# A helical minibinder against a Streptomyces DUF6192 family protein

The target was a DUF6192 family protein from Streptomyces: MSEEFEKVGAVSQRRYEQIVAELRSAAGLLTQAQFTIGDRALEIEPMGPCSEPVANTAWLVEESLTRLAKDIGLPVTTVEQARWTASRWPTDRRRKFESFTVHQVLARIDDDAERFASIDNLPDGKTHWTLDDARRRSDFQAEPPVPP

The starting design was a 67-residue minibinder: MSDEDKLTEEEILRAVIRLMQLRRDNPSVDGREAARALAAFAADINNGRDREAWRKFDDWIERQRRR

Structure prediction before any mutation:
């Protein structure tokens, strides 16, 4: 009844809700694709086992991931970051409608219990993560870029 | 029949990778335009217009690469 009188900026409440749904769909596709890249990279090169030093497999891991990155046309760092992020978030702990970048930033939290709880513990008054909020949570002293 | 008209998960992944490549190769591509293009792609898929979504997204990618 009063919904038609409520505006969000220049649009009706109904149009605003449509826009949110569209953006959520796009974010969901991007998050899913980036986790798929990470999961497939993990399948090619699993994280090192506890009994083997990571350094003993580092050159083989870099070569296979370098090959993958070249074959799919992405930077090696993009593939490596996706692989690492996927290793930090079990499938049941991922939040499809939060961005991959939020997952990637929060993946820096060392403690598993703290990391998994963090993505569900949004900052006060927020319903979704922003990148700045994730940076604050993952790093006590997030250093902004120093102006040149 | 209609399954043949749907994009597979691999095809959707490939489309997203092409967007990531585009932005890597063309840093001047407006991030808001990229988000809008992806949102339109997702919306068309949700409405069952998968092949049209693919063609329009591919067209948009190619236009950015050639400007």
């Amino acid at each position: 009844m009063s919904e038609e009188f409520e505006k969000v900026g220049a649009v009706s409440q109904r149009r605003y809700e449509q826009i949110v749904a569209e953006l959520r769909s796009a974010a969901g596709l991007l998050t899913q694709a980036q986790f798929t890249i990470g999961d497939r990279a993990l399948e090619i090169e699993p994280m090192g086992p506890c009994s083997e030093p990571v350094a003993n497999t580092a050159w083989l891991v870099e070569e296979s991931l370098t090959r993958l990155a070249k074959d799919i046309g992405l930077p090696v760092t993009t593939v490596e970051q996706a692989r690492w992020t996927a290793s930090r978030w079990p499938t049941d702990r991922r939040r499809k409608f939060e961005s991959f970048t939020v997952h990637q930033v929060l993946a820096r939290i060392d403690d598993d219990a703290e990391r998994f709880a963090s993505i569900d513990n949004l900052p006060d008054g927020k319903t979704h993560w922003t990148l700045d909020d994730a940076r604050r949570r993952s790093d006590f002293q997030a250093e902004p870029p120093v102006p040149p | 029949m209609s399954d043949e008209d749907k994009l597979t998960e691999e095809e959707i992944l490939r489309a997203v990778i092409r967007l990531m490549q585009l932005r890597r190769d063309n840093p001047s591509v407006d991030g808001r335009e990229a988000a809008r293009a992806l949102a339109a792609f997702a919306a068309d898929i949700n409405n069952g217009r998968d092949r049209e979504a693919w063609r329009k997204f591919d067209d948009w990618i190619e236009r950015q690469r050639r400007r």

The site ran along a helical stretch of the target, where L29, L30, A33 and I37 formed a hydrophobic strip. Target E22, S25 and A26 lay at one end and R40 at the other, with I72 and the loop residues G73, L74 and P75 nearby. The binder's first helix covered the strip and reached the loop, while its second helix lay toward the S25 end.

All structures and effects described here were computed rather than measured. Each candidate carried substitutions in the binder and was compared with the best design so far.

## 1. R24→Y/L38→T/A42→T

Binder R24 rested on target P75, L38 on target A26, and A42 on target S25. Replacing all three was expected to weaken binding. The candidate could not be placed reliably on the target. Polar, β-branched threonines may have suited the second helix poorly, but their effect was not isolated.

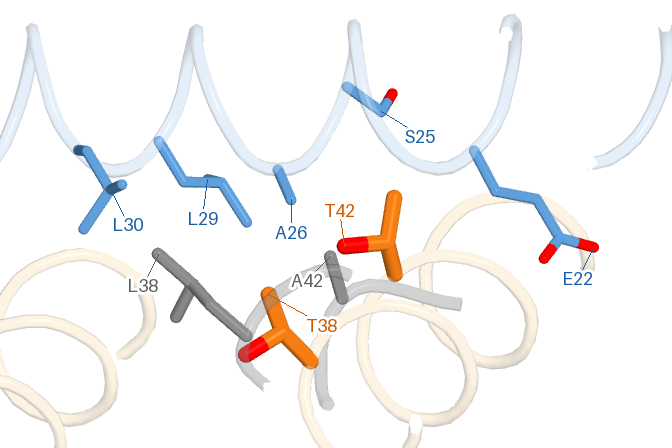
A42→T/L38→T near target E22, S25, A26, L29 and L30, with old side chains gray, new ones orange and target residues blue. Each close-up shows one of several predicted models, with close polar atoms joined by dashes; a bond that most other predictions lack is treated as absent in the text.

## 2. M20→W/L38→W/N46→L

Binder M20 lay against target I37 and L74, L38 met target A26, and N46 grazed target S25. When modeled, these substitutions appeared to impair binding. No dependable arrangement emerged, possibly because two tryptophans crowded the interface.

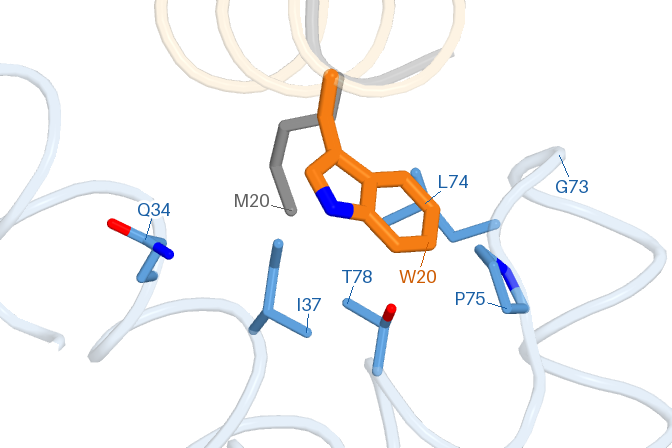
M20→W, overlaid on the earlier pose, near target Q34, I37, L74 and P75.

## 3. I17→A/Q21→V/R24→V

Binder I17 touched target I37 and L74, Q21 hydrogen-bonded to the target backbone at I72 and G73, and R24 met target P75. This candidate merited a look because it was predicted to impair binding. Its contacts were uncertain, but alanine offers less nonpolar surface and valine's side chain cannot hydrogen-bond, which probably loosened the hold on the loop.

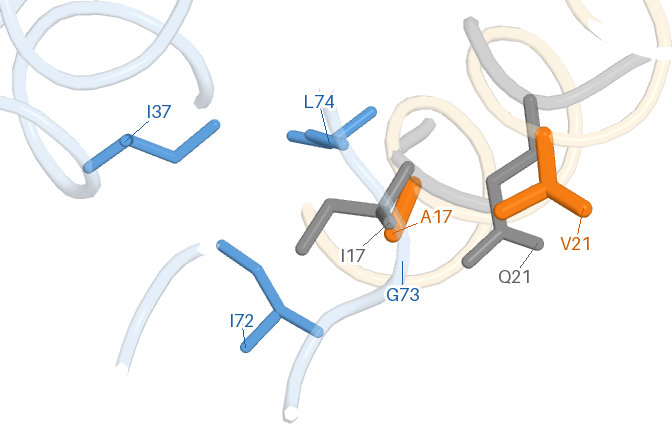
I17→A/Q21→V, overlaid on the earlier pose, near target I37, I72, G73 and L74.

## 4. M20→V/Q21→Y/R24→Y

Binder M20 bridged target I37 and L74, while Q21 and R24 engaged the target loop. Against the best design so far, the computed binding outcome was a loss. The complex was poorly defined. Valine may have lacked methionine's reach, or tyrosine may have failed to reproduce glutamine's hydrogen bonds.

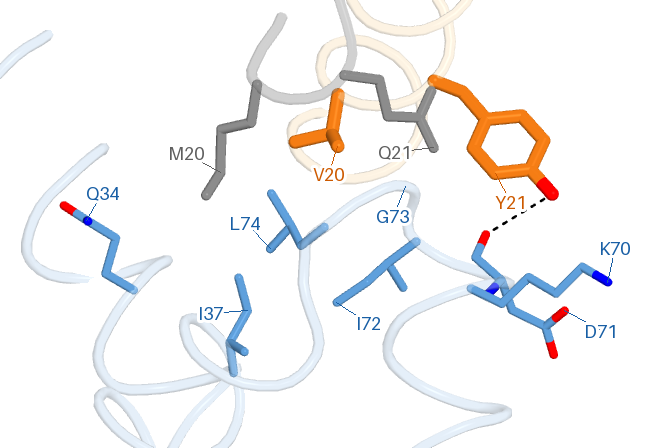
M20→V/Q21→Y near target Q34, I37, I72, G73 and L74.

## 5. L38→V

Binder L38 sat against target A26. The valine variant was predicted to leave the binder less able to bind, and its position on the target was uncertain. Since valine is also nonpolar, leucine's length or greater helix propensity probably mattered.

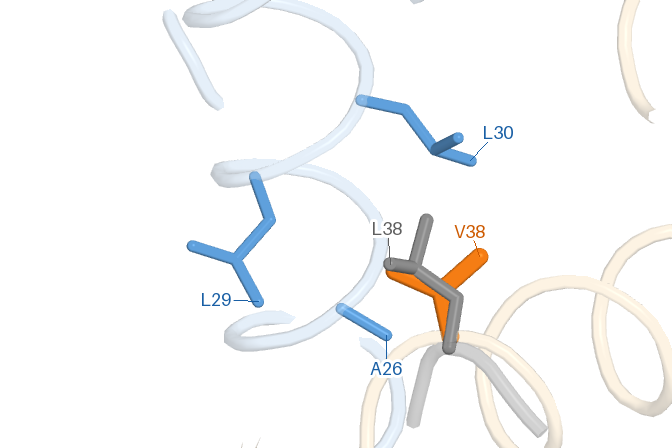
L38→V near target A26, L29 and L30.

## 6. L13→F/D25→R

In the binder's first helix, L13 touched target A33 and I37, while D25 had no persistent partner. The pair of substitutions was expected to improve binding and was carried forward.

F13 kept both contacts and added target T36. Binder V16 gained target L29, although I17 lost target L74 and Q21 lost its hydrogen bond to target G73. The aromatic ring plausibly covered the strip more fully, but a contribution from R25 could not be excluded.

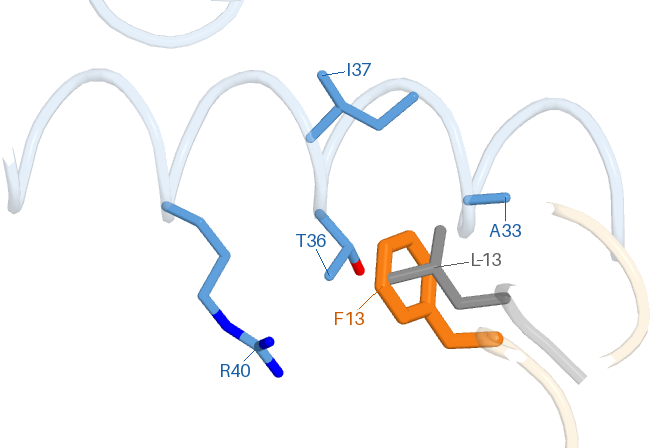
L13→F near target A33, T36, I37 and R40.

## 7. E10→S/I12→V/A39→G

Binder I12 touched target L29 and A39 touched target E22, while E10 made no lasting contact. As modeled, the combination appeared to impair binding severely. No reliable complex was obtained. The smaller side chains may have given up packing, and glycine may have destabilized the second helix.

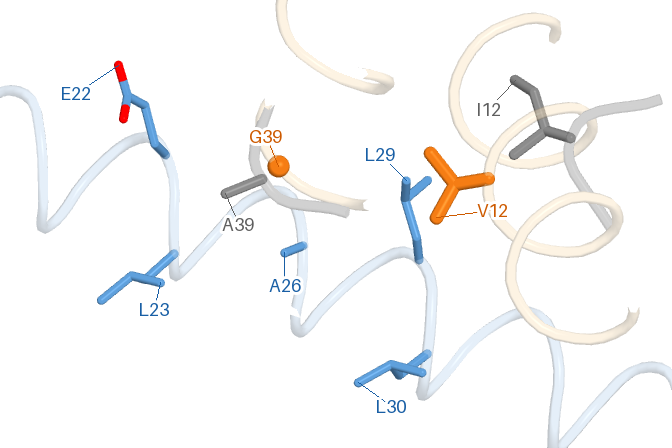
A39→G/I12→V, overlaid on the earlier pose, near target E22, A26 and L29.

## 8. I17→F/R24→L/L38→Y

Binder I17 met target I37, R24 met target P75, and L38 now lay against target A26 and L30. This candidate was of interest because predicted binding fell sharply. Its placement was unresolved, perhaps because aromatic rings fitted badly where aliphatic side chains had been.

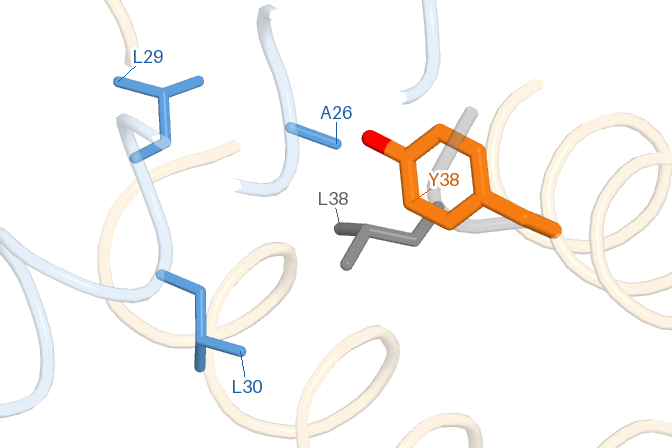
L38→Y near target A26, L29 and L30.

## 9. I17→W/L38→F/A39→V

Three binder side chains were enlarged: I17 beside target I37, L38 beside target A26 and L30, and A39 beside target E22. The computed binding outcome was a large loss. No trustworthy contacts could be assigned, though the added bulk may have held the helices off the target.

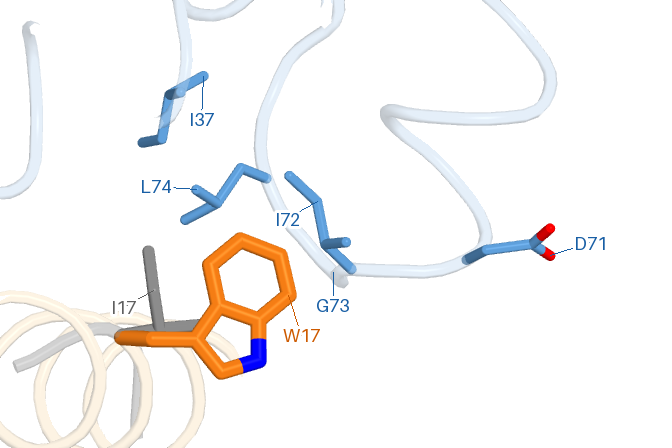
I17→W, overlaid on the earlier pose, near target I37, I72 and L74.

## 10. E10→D/R24→A/F41→G

Binder R24 contacted target P75 and F41 covered target L29, while E10 had no regular partner. The variant was predicted to be far less able to bind, and it found no well-defined position. Stripping two contacting side chains and putting glycine in a helix were both plausible causes.

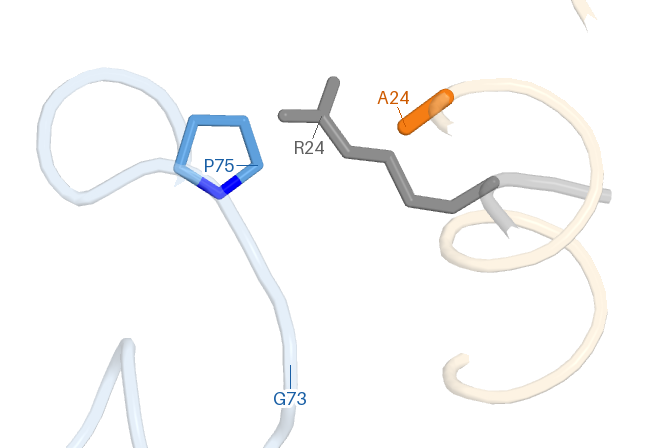
R24→A near target G73 and P75.

## 11. F41→Y

This substitution added a hydroxyl to the binder ring that lay on target L29. It was expected to weaken binding greatly. The new ring could not be located with confidence, but the result suggested that its surroundings lacked either room or a hydrogen-bond partner for the hydroxyl.

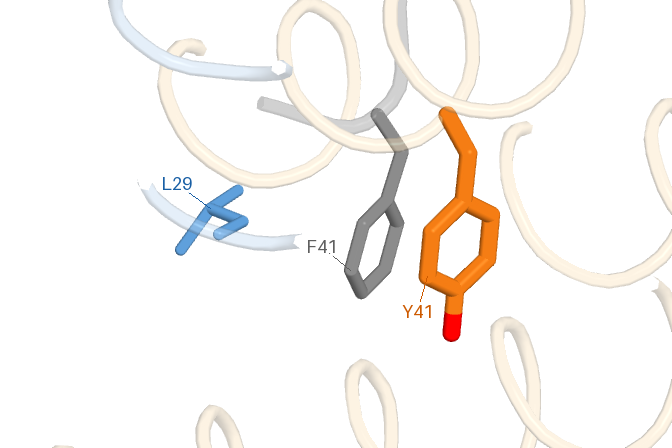
F41→Y near target L29.

## 12. R24→H

Binder R24, late in the first helix, leaned on target P75. Histidine was modeled in its place, appeared to enhance binding, and was kept. H24 touched the same proline, so the contacts alone did not explain the gain. A compact ring may have settled against proline more readily than a long, flexible, charged chain.

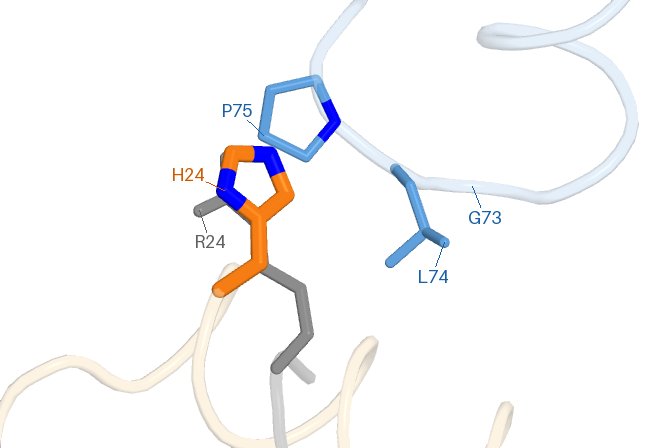
R24→H near target G73, L74 and P75.

## 13. N26→H/A43→S/I45→L

Binder A43 touched target E22, whereas N26 in a loop and I45 in the second helix had no consistent target contact. The combination deserved attention because it improved predicted binding, and it was carried forward. None of the new residues engaged the target steadily, but binder F13 now reached target R40. The benefit may have been indirect, through a small shift in how the helices sat.

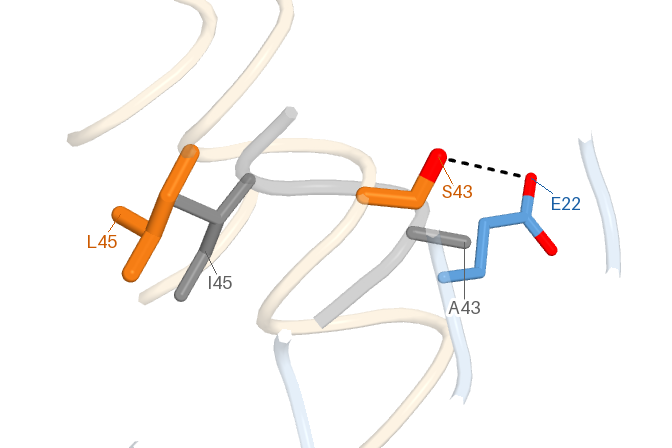
A43→S/I45→L with target E22.

## 14. I17→L/N46→E/R65→A

Binder I17 touched target I37, N46 hydrogen-bonded to target S25, and R65 in the third helix had no lasting target contact. Relative to the best design so far, the computed binding outcome was a gain, and all three substitutions were retained.

L17 met target L74 instead of I37, E46 preserved the hydrogen bond, and binder M20 gained target Q34. Leucine's branching may have suited the loop, or the carboxylate may have been a better acceptor for serine, but neither was tested alone.

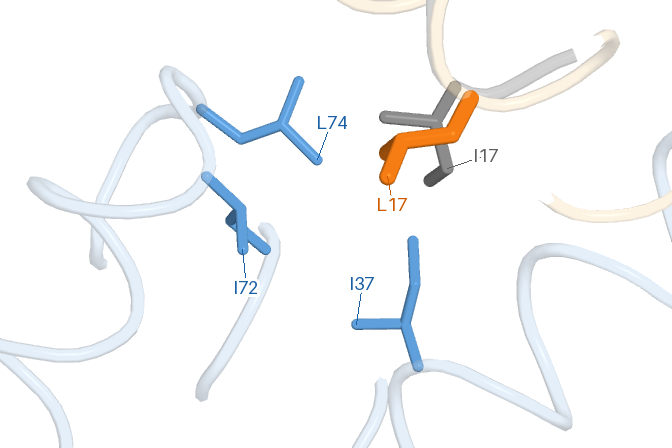
I17→L near target I37, I72 and L74.

## 15. L19→F/R23→L/R25→A

None of these first-helix binder residues had steadily touched the target. The variant was predicted to be about as able to bind and was not adopted. F19 reached target L30, which suggested that an extra contact need not bring a net benefit.

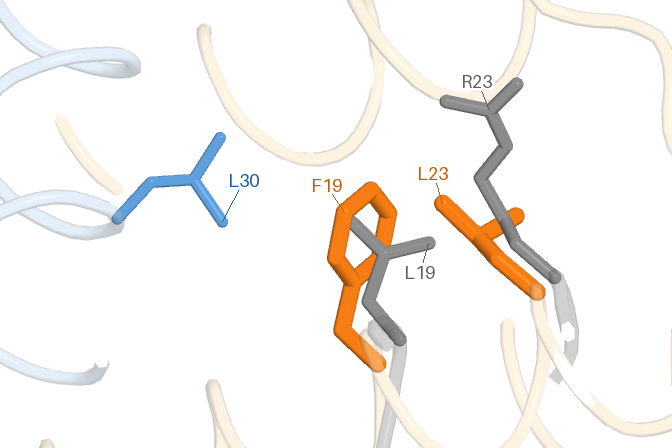
L19→F/R23→L with target L30.

## 16. D3→P/K6→R/A53→G

Binder D3 and K6 lay in the N-terminal loop and A53 in the third helix, all without persistent target contacts. The substitutions were expected to leave binding roughly as it was and were not kept. The new residues also stayed off the target, which probably explained the result.

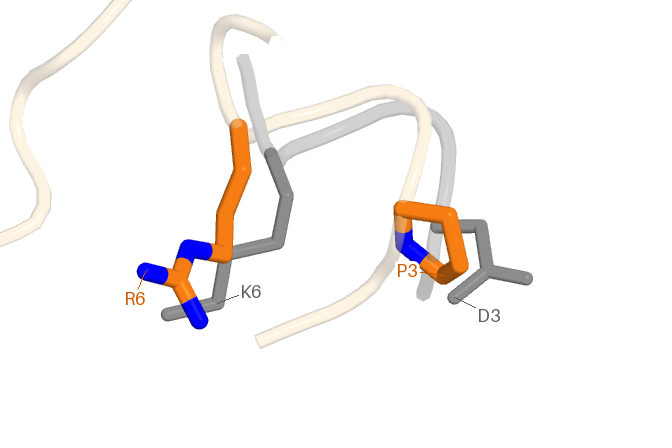
D3→P/K6→R, with no target residue close enough to be drawn.

## 17. I12→W/A39→M/E46→Q

Binder I12 brushed target L29, A39 sat against target E22, and E46 hydrogen-bonded to target S25. When modeled, the combination appeared to impair binding severely, leaving no credible arrangement. Since glutamine can still hydrogen-bond, crowding by tryptophan or methionine seemed the likelier cause.

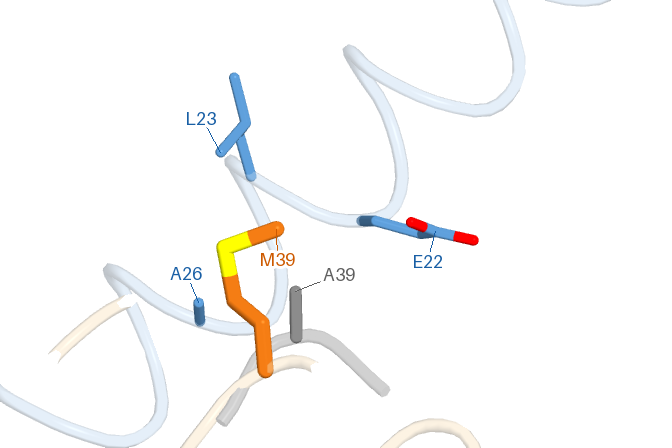
A39→M near target E22, L23 and A26.

## The resulting design and the target's preferences

Candidate 14 was the best overall, with far better predicted binding than the start. It combined L13→F/I17→L/R24→H/D25→R/N26→H/A43→S/I45→L/N46→E/R65→A.

Its sequence was: MSDEDKLTEEEIFRAVLRLMQLRHRHPSVDGREAARALAAFASDLENGRDREAWRKFDDWIERQARR

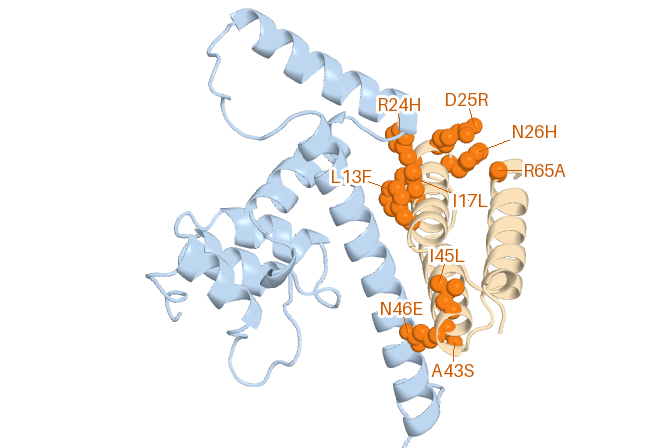
The final complex, with the target pale blue, the binder pale orange and side chains that differ from the start as orange spheres.

On the binder's first helix, the predictions favored a nonpolar face: aromatic F13 over target A33, T36, I37 and R40, V16 on target L30 and A33, L17 on target L74, and flexible M20 spanning target L30, Q34, I37 and L74. Polar residues bordered this face. Binder E10 formed a salt bridge with target R40, Q21 hydrogen-bonded to the backbone of target I72, and H24 lay on target L74 and P75. Only the histidine's benefit was shown in isolation.

On the second helix, they favored leucine at 38 against target A26 and phenylalanine at 41 against target L29. Small alanines at 39 and 42 faced target E22 and S25, respectively, and a hydrogen-bond acceptor at 46 also engaged that serine.

The predictions disfavored even the conservative L38→V and F41→Y. With less certainty, because the substitutions came in groups, they also argued against large aromatics at binder positions 12, 17, 20 and 38, replacing Q21 or A39, and glycine in the second helix.